Target, a CheW-like domain-containing protein from an unclassified Bacillus (possibly a single domain of it): MKDSQKIVVITSGEEEFGLPIETVQSIEKPVSLTAIPHFSDAVEGMAAIRDTLIPMISIQKVLFPHKKPSEKQGKWILLNTDGMAIGLIADDAREILDIADEQIKIAGFLGYQKTKYITGVADLGEGRLISIIDPQVLCQSIEGISGIEEYILNQQSG

Starting design, an 89-residue minibinder: MSKKEKLLKEVEELYEKLTELVLKYFRKNGIPFGGNGYSAEDMTAKDFAAMVVFLMENFGEEYHKADRSKDPEEIKEFLEKAIEFVESQ

Co-folded model of the target and the binder:
Amino acid sequence: MKDSQKIVVITSGEEEFGLPIETVQSIEKPVSLTAIPHFSDAVEGMAAIRDTLIPMISIQKVLFPHKKPSEKQGKWILLNTDGMAIGLIADDAREILDIADEQIKIAGFLGYQKTKYITGVADLGEGRLISIIDPQVLCQSIEGISGIEEYILNQQSG
Amino acid sequence: MSKKEKLLKEVEELYEKLTELVLKYFRKNGIPFGGNGYSAEDMTAKDFAAMVVFLMENFGEEYHKADRSKDPEEIKEFLEKAIEFVESQ
Repeated sequence: MKDSQKIVVITSGEEEFGLPIETVQSIEKPVSLTAIPHFSDAVEGMAAIRDTLIPMISIQKVLFPHKKPSEKQGKWILLNTDGMAIGLIADDAREILDIADEQIKIAGFLGYQKTKYITGVADLGEGRLISIIDPQVLCQSIEGISGIEEYILNQQSG
Repeated sequence: MSKKEKLLKEVEELYEKLTELVLKYFRKNGIPFGGNGYSAEDMTAKDFAAMVVFLMENFGEEYHKADRSKDPEEIKEFLEKAIEFVESQ
């Protein structure tokens, strides 16, 4: 029986989120992005990381599309996702926490689709609450994400 | 619209109403929460987490049963109860 979960803590503004550690491939320093046309505003561009073209998704634009864009360089979190490699851009990726099961309030939030990507809430006490996110589900919520793989293939052949 | 599709839409509407009521309750009572969300559409992650904790603390296993349910009628029943509770506060 599992009695704890390790999460990578990432930030957007003053908001903290947890990514299950098994969903994170690596955390990278930002490099240059190549803009890509006609996809969701949340898609910031393509990055070449170790000879792989990876679409980079702003977590702020997915979760808080009406907020002022961050001025921070941020951190890039490469994800273990089914299919195409995908990365998230967050303001920071500060720490890895080992969260006891009793600190996790399991949440599907009554089947509400707009928060389906949140799988739980870690209550660390003293008002520190961290929403745990399934990045596969989050990325699937992005309009047009399925077309990016085809775009990548066309760029490489052209 | 099928009977199931109508019920799922009704559940979503109740969810959004509950969200607005809980966020209003937090502001009225000075309860700290993360953002300045007024609705489910602009709710922050911190607002969501605070609302989840609030529902779990006030409903316990009843919340968990509804959360695990795949029956929209059971979810609707919980949402209606939760709305009534928050409105009575």

The site on the target includes a loop running from Ala107 to Thr115, strand residues such as Glu15, Phe17, Lys105, Ile106, Val121, Asp123 and Leu129, and Leu63, Phe64, Ile118 and Gly127. All structures and outcomes here are computed, not measured. The starting design has no reliably modelled position on the target.

## Mutant 1

With Phe33 to Asn and Met56 to Tyr, the binder is predicted to bind far better than the start. Asn33, in a loop, hydrogen-bonds to the backbone of target Gly127 and rests against Leu129. Tyr56, in helix 2, lies on target Lys105 and Ile106 and hydrogen-bonds to the Ile106 backbone. Both add polar groups that may help fix the orientation, though their shares cannot be separated. This becomes the running best.

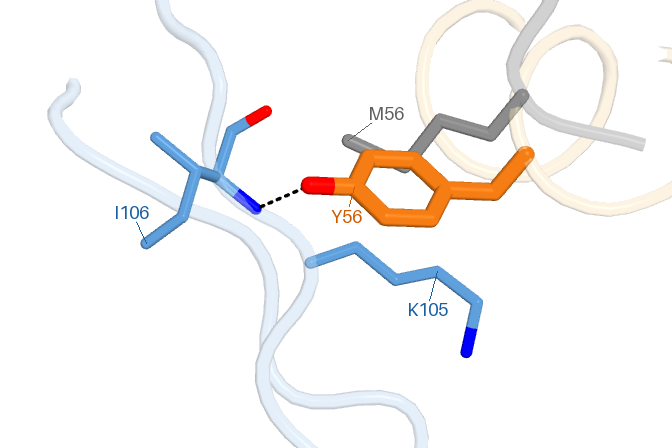
Met56 to Tyr beside target Lys105 and Ile106, with the old side chain gray, the new one orange and target residues blue. Here and below, any dashes link polar atoms that lie close in one sampled model; only those that persist from model to model count as bonds in the text.

## Mutant 2

Asn33 to Asp with Ile75 to Val scores below the running best. Asp33 only grazes target Gly127, losing the hydrogen bond and the Leu129 contact, plausibly because a carboxylate cannot donate to a backbone carbonyl. In helix 3, Val75 meets target Leu110 where Ile75 had no lasting contact, and binder Asp67 gains a hydrogen bond to the target's Gly108 backbone. Neither mutation is kept.

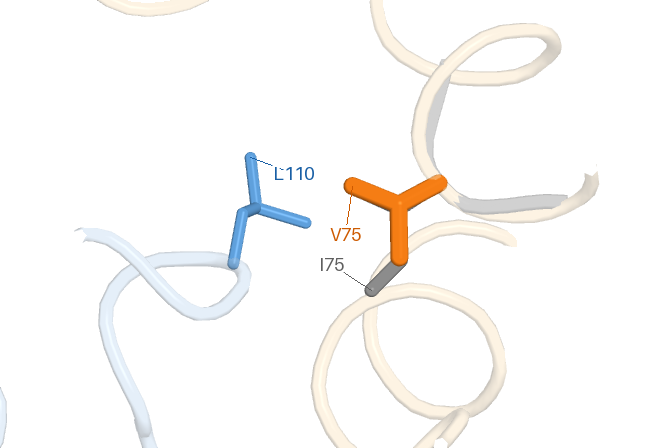
Ile75 to Val near target Leu110, with the old binder laid onto the new pose.

## Mutant 3

Predicted affinity falls with Ile75 to Lys and Leu79 to Asp. Neither original helix 3 residue holds a steady target contact, and the replacements merely brush target Leu110. Binder Asp67 again bonds to the target's Gly108 backbone. Charges probably suit this greasy neighborhood poorly, or may unsettle the binder's own packing.

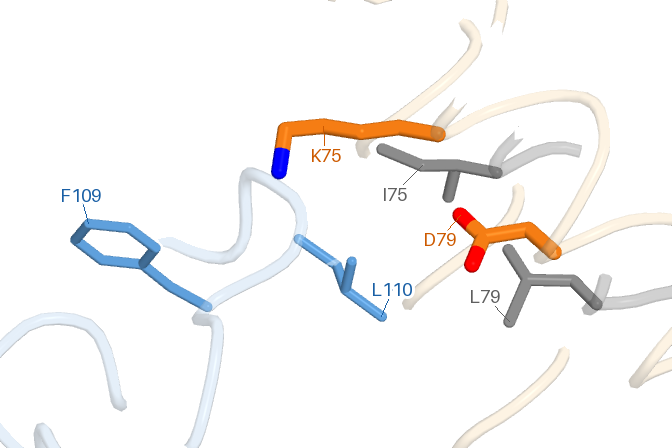
Ile75 to Lys and Leu79 to Asp near target Phe109 and Leu110.

## Mutant 4

Tyr56 to Phe is expected to hurt. The ring stays on target Lys105 but loses both its packing and its hydrogen bond with Ile106, while binder Glu12 picks up target Tyr112. Only a hydroxyl has been removed, which suggests that the bond to the target's backbone matters. Tyr56 stays.

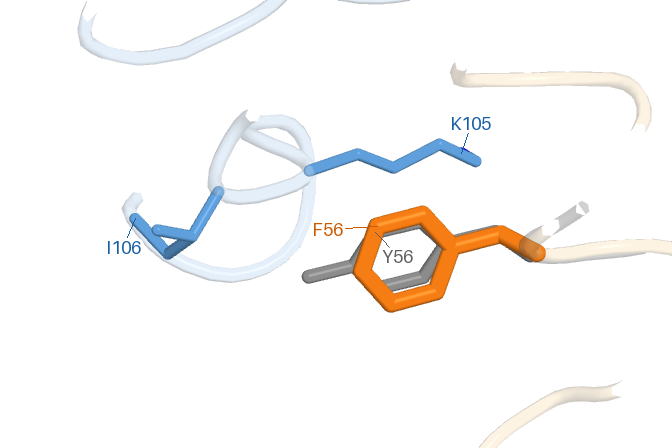
Tyr56 to Phe beside target Lys105 and Ile106.

## Mutant 5

Asn33 to Tyr comes out behind in the prediction. The ring leans on target Gly127 without Asn's hydrogen bond or Leu129 contact, and binder Lys46 stops packing against target Glu15. Taken with Phe and Asp here, this points to a need for a compact hydrogen-bond donor.

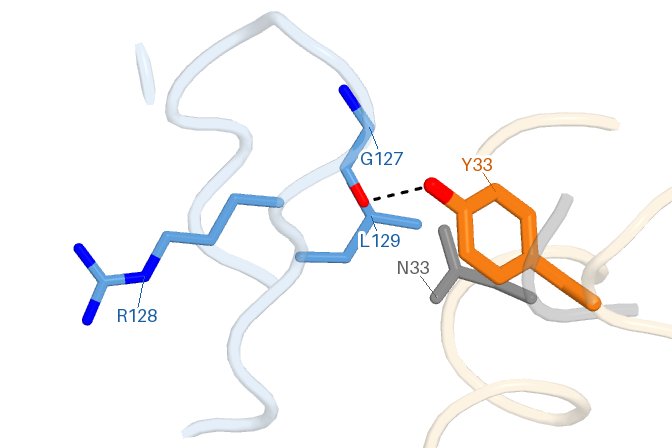
Asn33 to Tyr beside target Gly127, Arg128 and Leu129.

## Mutant 6

Phe48 to Tyr with Glu57 to Phe, both in helix 2, is predicted to bind far worse. The model no longer places the binder with confidence. Phe48 had sat against target Ala107 and Ile118, a nonpolar spot where a hydroxyl may not fit. Glu57 had been near the like charge of target Asp123, so removing it looks helpful, but either mutation could be responsible.

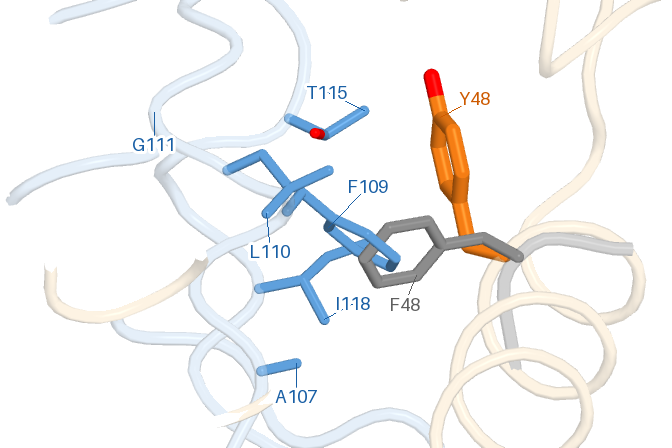
Phe48 to Tyr among target Ala107, Phe109, Leu110, Thr115 and Ile118.

## Mutant 7

Lys46 to Leu and Leu79 to Val together lower predicted affinity. Position 46, in helix 2, keeps its backbone hydrogen bond and packing with target Glu15 but trades Glu14 for Leu129. Val79 makes only a glancing new contact with target Phe109. Losing a positive charge beside the target's glutamates is a plausible cost.

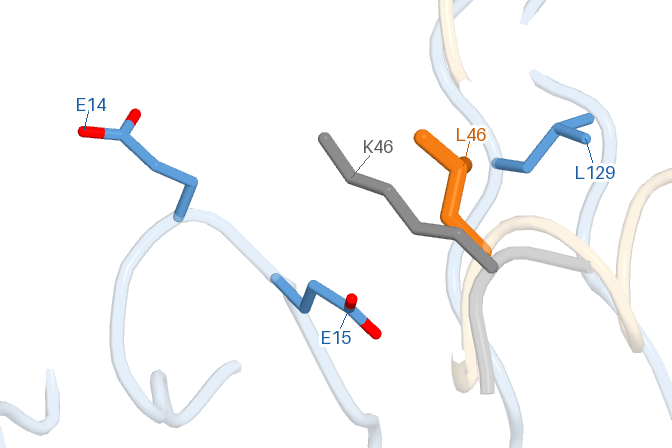
Lys46 to Leu near target Glu14, Glu15 and Leu129.

## Mutant 8

The mutant carrying Thr44 to Arg and Asp67 to His scores far below the running best. Its placement becomes uncertain. Loop residue Thr44 had scarcely reached target Glu15, whereas Asp67, in helix 2, had lain against target Gly108 and hydrogen-bonded to the Phe109 backbone. Losing that grip is the likelier cause, though the bulky Arg may contribute.

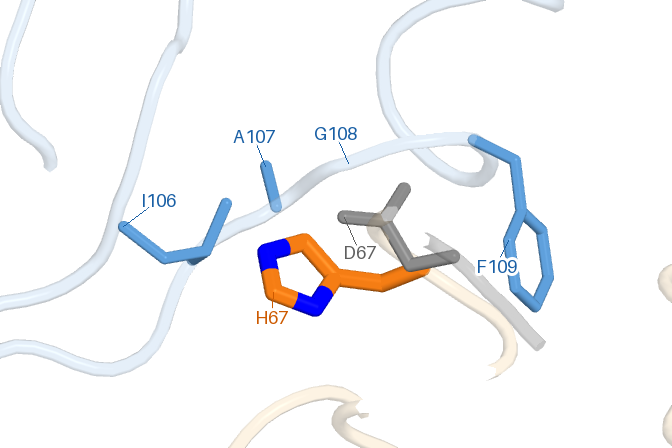
Asp67 to His near target Ile106 to Phe109, with the mutant laid onto the earlier design's pose.

## Mutant 9

Ala50 to Leu with Ile75 to Val is predicted to bind worse. Leu50, in helix 2, presses on target Leu129, which Ala only skimmed, and Val75 again reaches Leu110. Binder Glu12 and Asp67 gain contacts too. However, binder Asn33 loses target Gly127 and Leu129, and binder Phe48 loses target Ala107. The larger Leu may crowd Asn33 out.

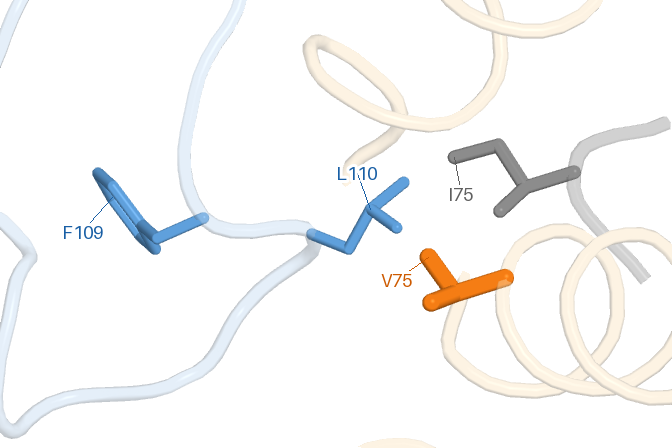
Ile75 to Val near target Phe109 and Leu110.

## Mutant 10

Arg68 to Ala is expected to help. Neither side chain at this helix 2 position holds a steady contact with the target, so contacts do not explain the gain. Ala68 joins Asn33 and Tyr56 in the new running best.

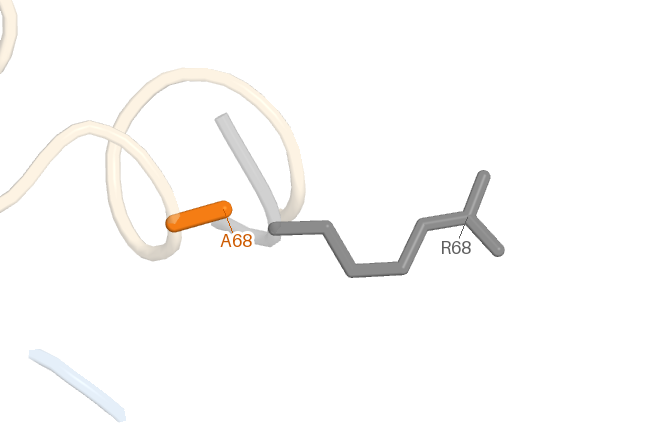
Arg68 to Ala, with no target residue close enough to be drawn.

## Mutant 11

Predicted affinity falls steeply with Leu55 to Pro. Leu55 had rested on target Leu110, and the mutant has no dependable pose. Proline in the middle of helix 2 removes a backbone hydrogen bond and probably distorts the main binding helix.

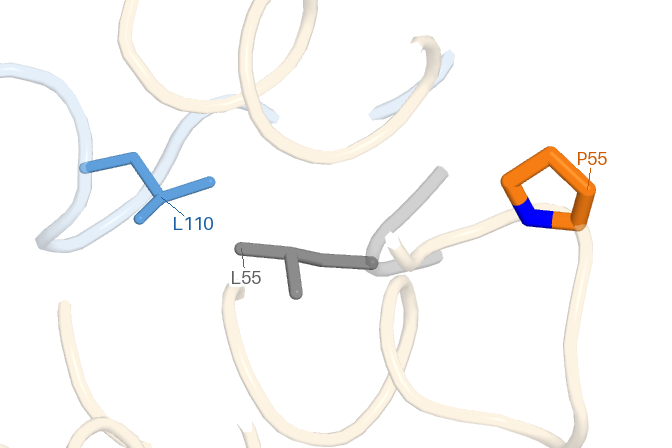
Leu55 to Pro near target Leu110, with the mutant laid onto the earlier design's pose.

## Mutant 12

Asp47 to Glu scores below the running best. The charge is unchanged, and neither residue steadily engages the target from this spot early in helix 2. The contacts offer no reason for the loss.

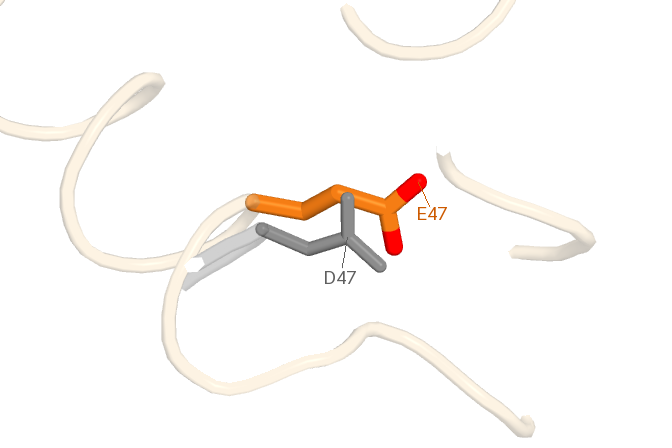
Asp47 to Glu, with no target residue near enough to be drawn.

## Mutant 13

Changing Ile75 to Leu puts the design behind in the prediction. In the current running best, Ile75 lies against target Phe109, and Leu does the same. Side-chain shape may matter, but the contacts do not show how. Ile75 stays.

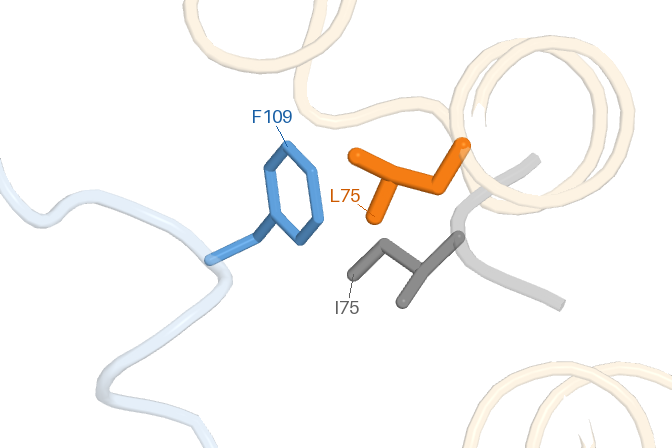
Ile75 to Leu beside target Phe109.

## Mutant 14

With Ala45 to Pro and Tyr56 to Trp, predicted affinity rises. Pro45 sits at the start of helix 2, where proline is usually well tolerated, and extends Ala's contact with target Phe17 to Leu63 and Phe64. In the running best's model, Tyr56 touches only target Lys105. Trp56 also covers Ile106 and hydrogen-bonds to its backbone, presumably through the ring NH. Either mutation may supply the gain, and both are carried forward.

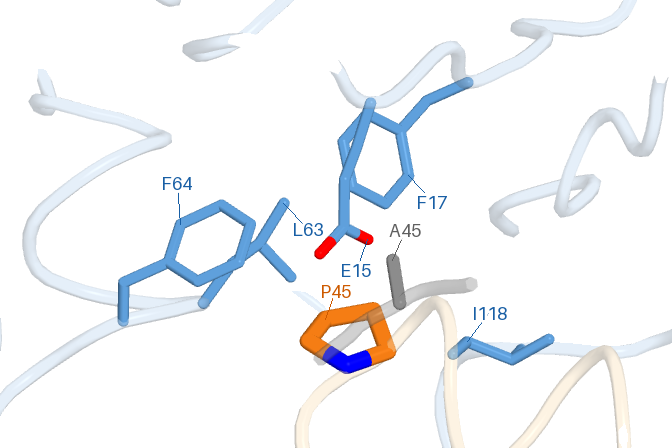
Ala45 to Pro near target Glu15, Phe17, Leu63, Phe64 and Ile118.

## Mutant 15

Phe48 to Gln with Val52 to Ala is predicted to bind far worse. Of Phe48's partners, target Ala107, Leu110, Thr115 and Ile118, Gln keeps only Thr115. Position 52, also in helix 2, leaves target Lys105, Ala107 and Val121 for Ile106 and Phe109 as the binder shifts. Binder Glu16 and Thr44 gain hydrogen bonds, while binder Tyr15 and Asn33 lose theirs. Stripping nonpolar bulk from the interface center probably unseats the helix.

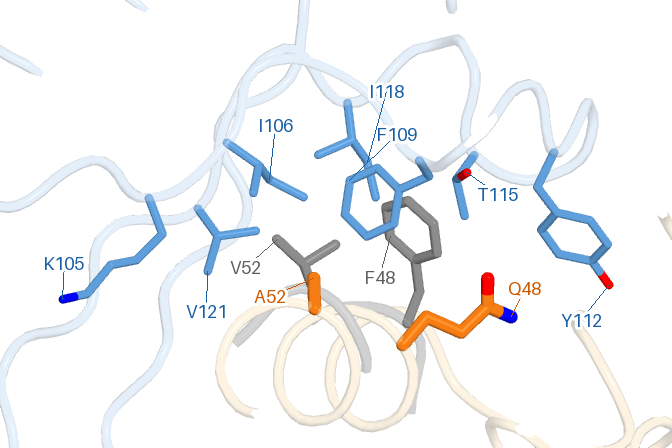
Phe48 to Gln and Val52 to Ala among target Lys105, Ile106, Phe109, Thr115, Ile118 and Val121.

## The best design and the target's preferences

Mutant 14 is the best overall, carrying Asn33, Pro45, Trp56 and Ala68. It has a confidently modelled interface and is predicted to bind far better than the start.

Final sequence: MSKKEKLLKEVEELYEKLTELVLKYFRKNGIPNGGNGYSAEDMTPKDFAAMVVFLWENFGEEYHKADASKDPEEIKEFLEKAIEFVESQ

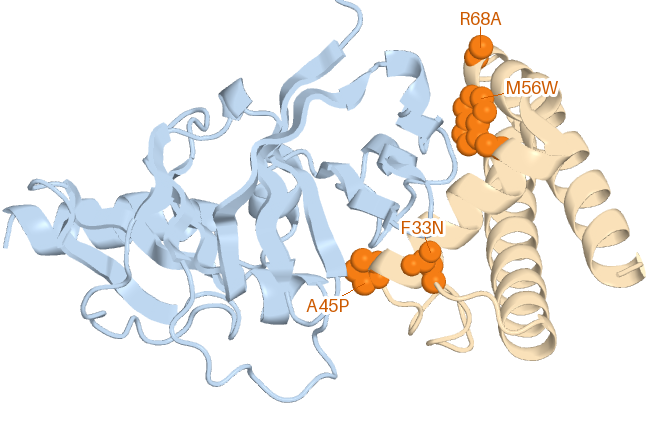
The final complex, with the target pale blue, the binder pale orange and side chains that differ from the start as orange spheres.

The predictions favor a nonpolar face on binder helix 2. Pro45 meets target Phe17, Leu63 and Phe64, while binder Phe48, Ala49, Val52, Val53 and Leu55 cover the surface around target Ala107, Leu110, Ile118, Val121 and Leu129. Binder Ile75 and Phe78 add packing on target Phe109.

Around this core, they favor side chains that bond to the target's backbone: a compact donor at binder position 33 for Gly127, an aromatic donor at 56 for Ile106, and Asp at 67 for Phe109. Binder Tyr15 and Tyr63 make similar bonds but are untested. Lys46 appears to suit the target's Glu15, and Ala is preferred to Arg at binder position 68.

The predictions argue against proline in mid-helix and against removing the donors at 33 or 56. Judging from paired mutations only, they also disfavor polar groups at 48, a smaller residue at 52, more bulk at 50 and charges at 75 and 79.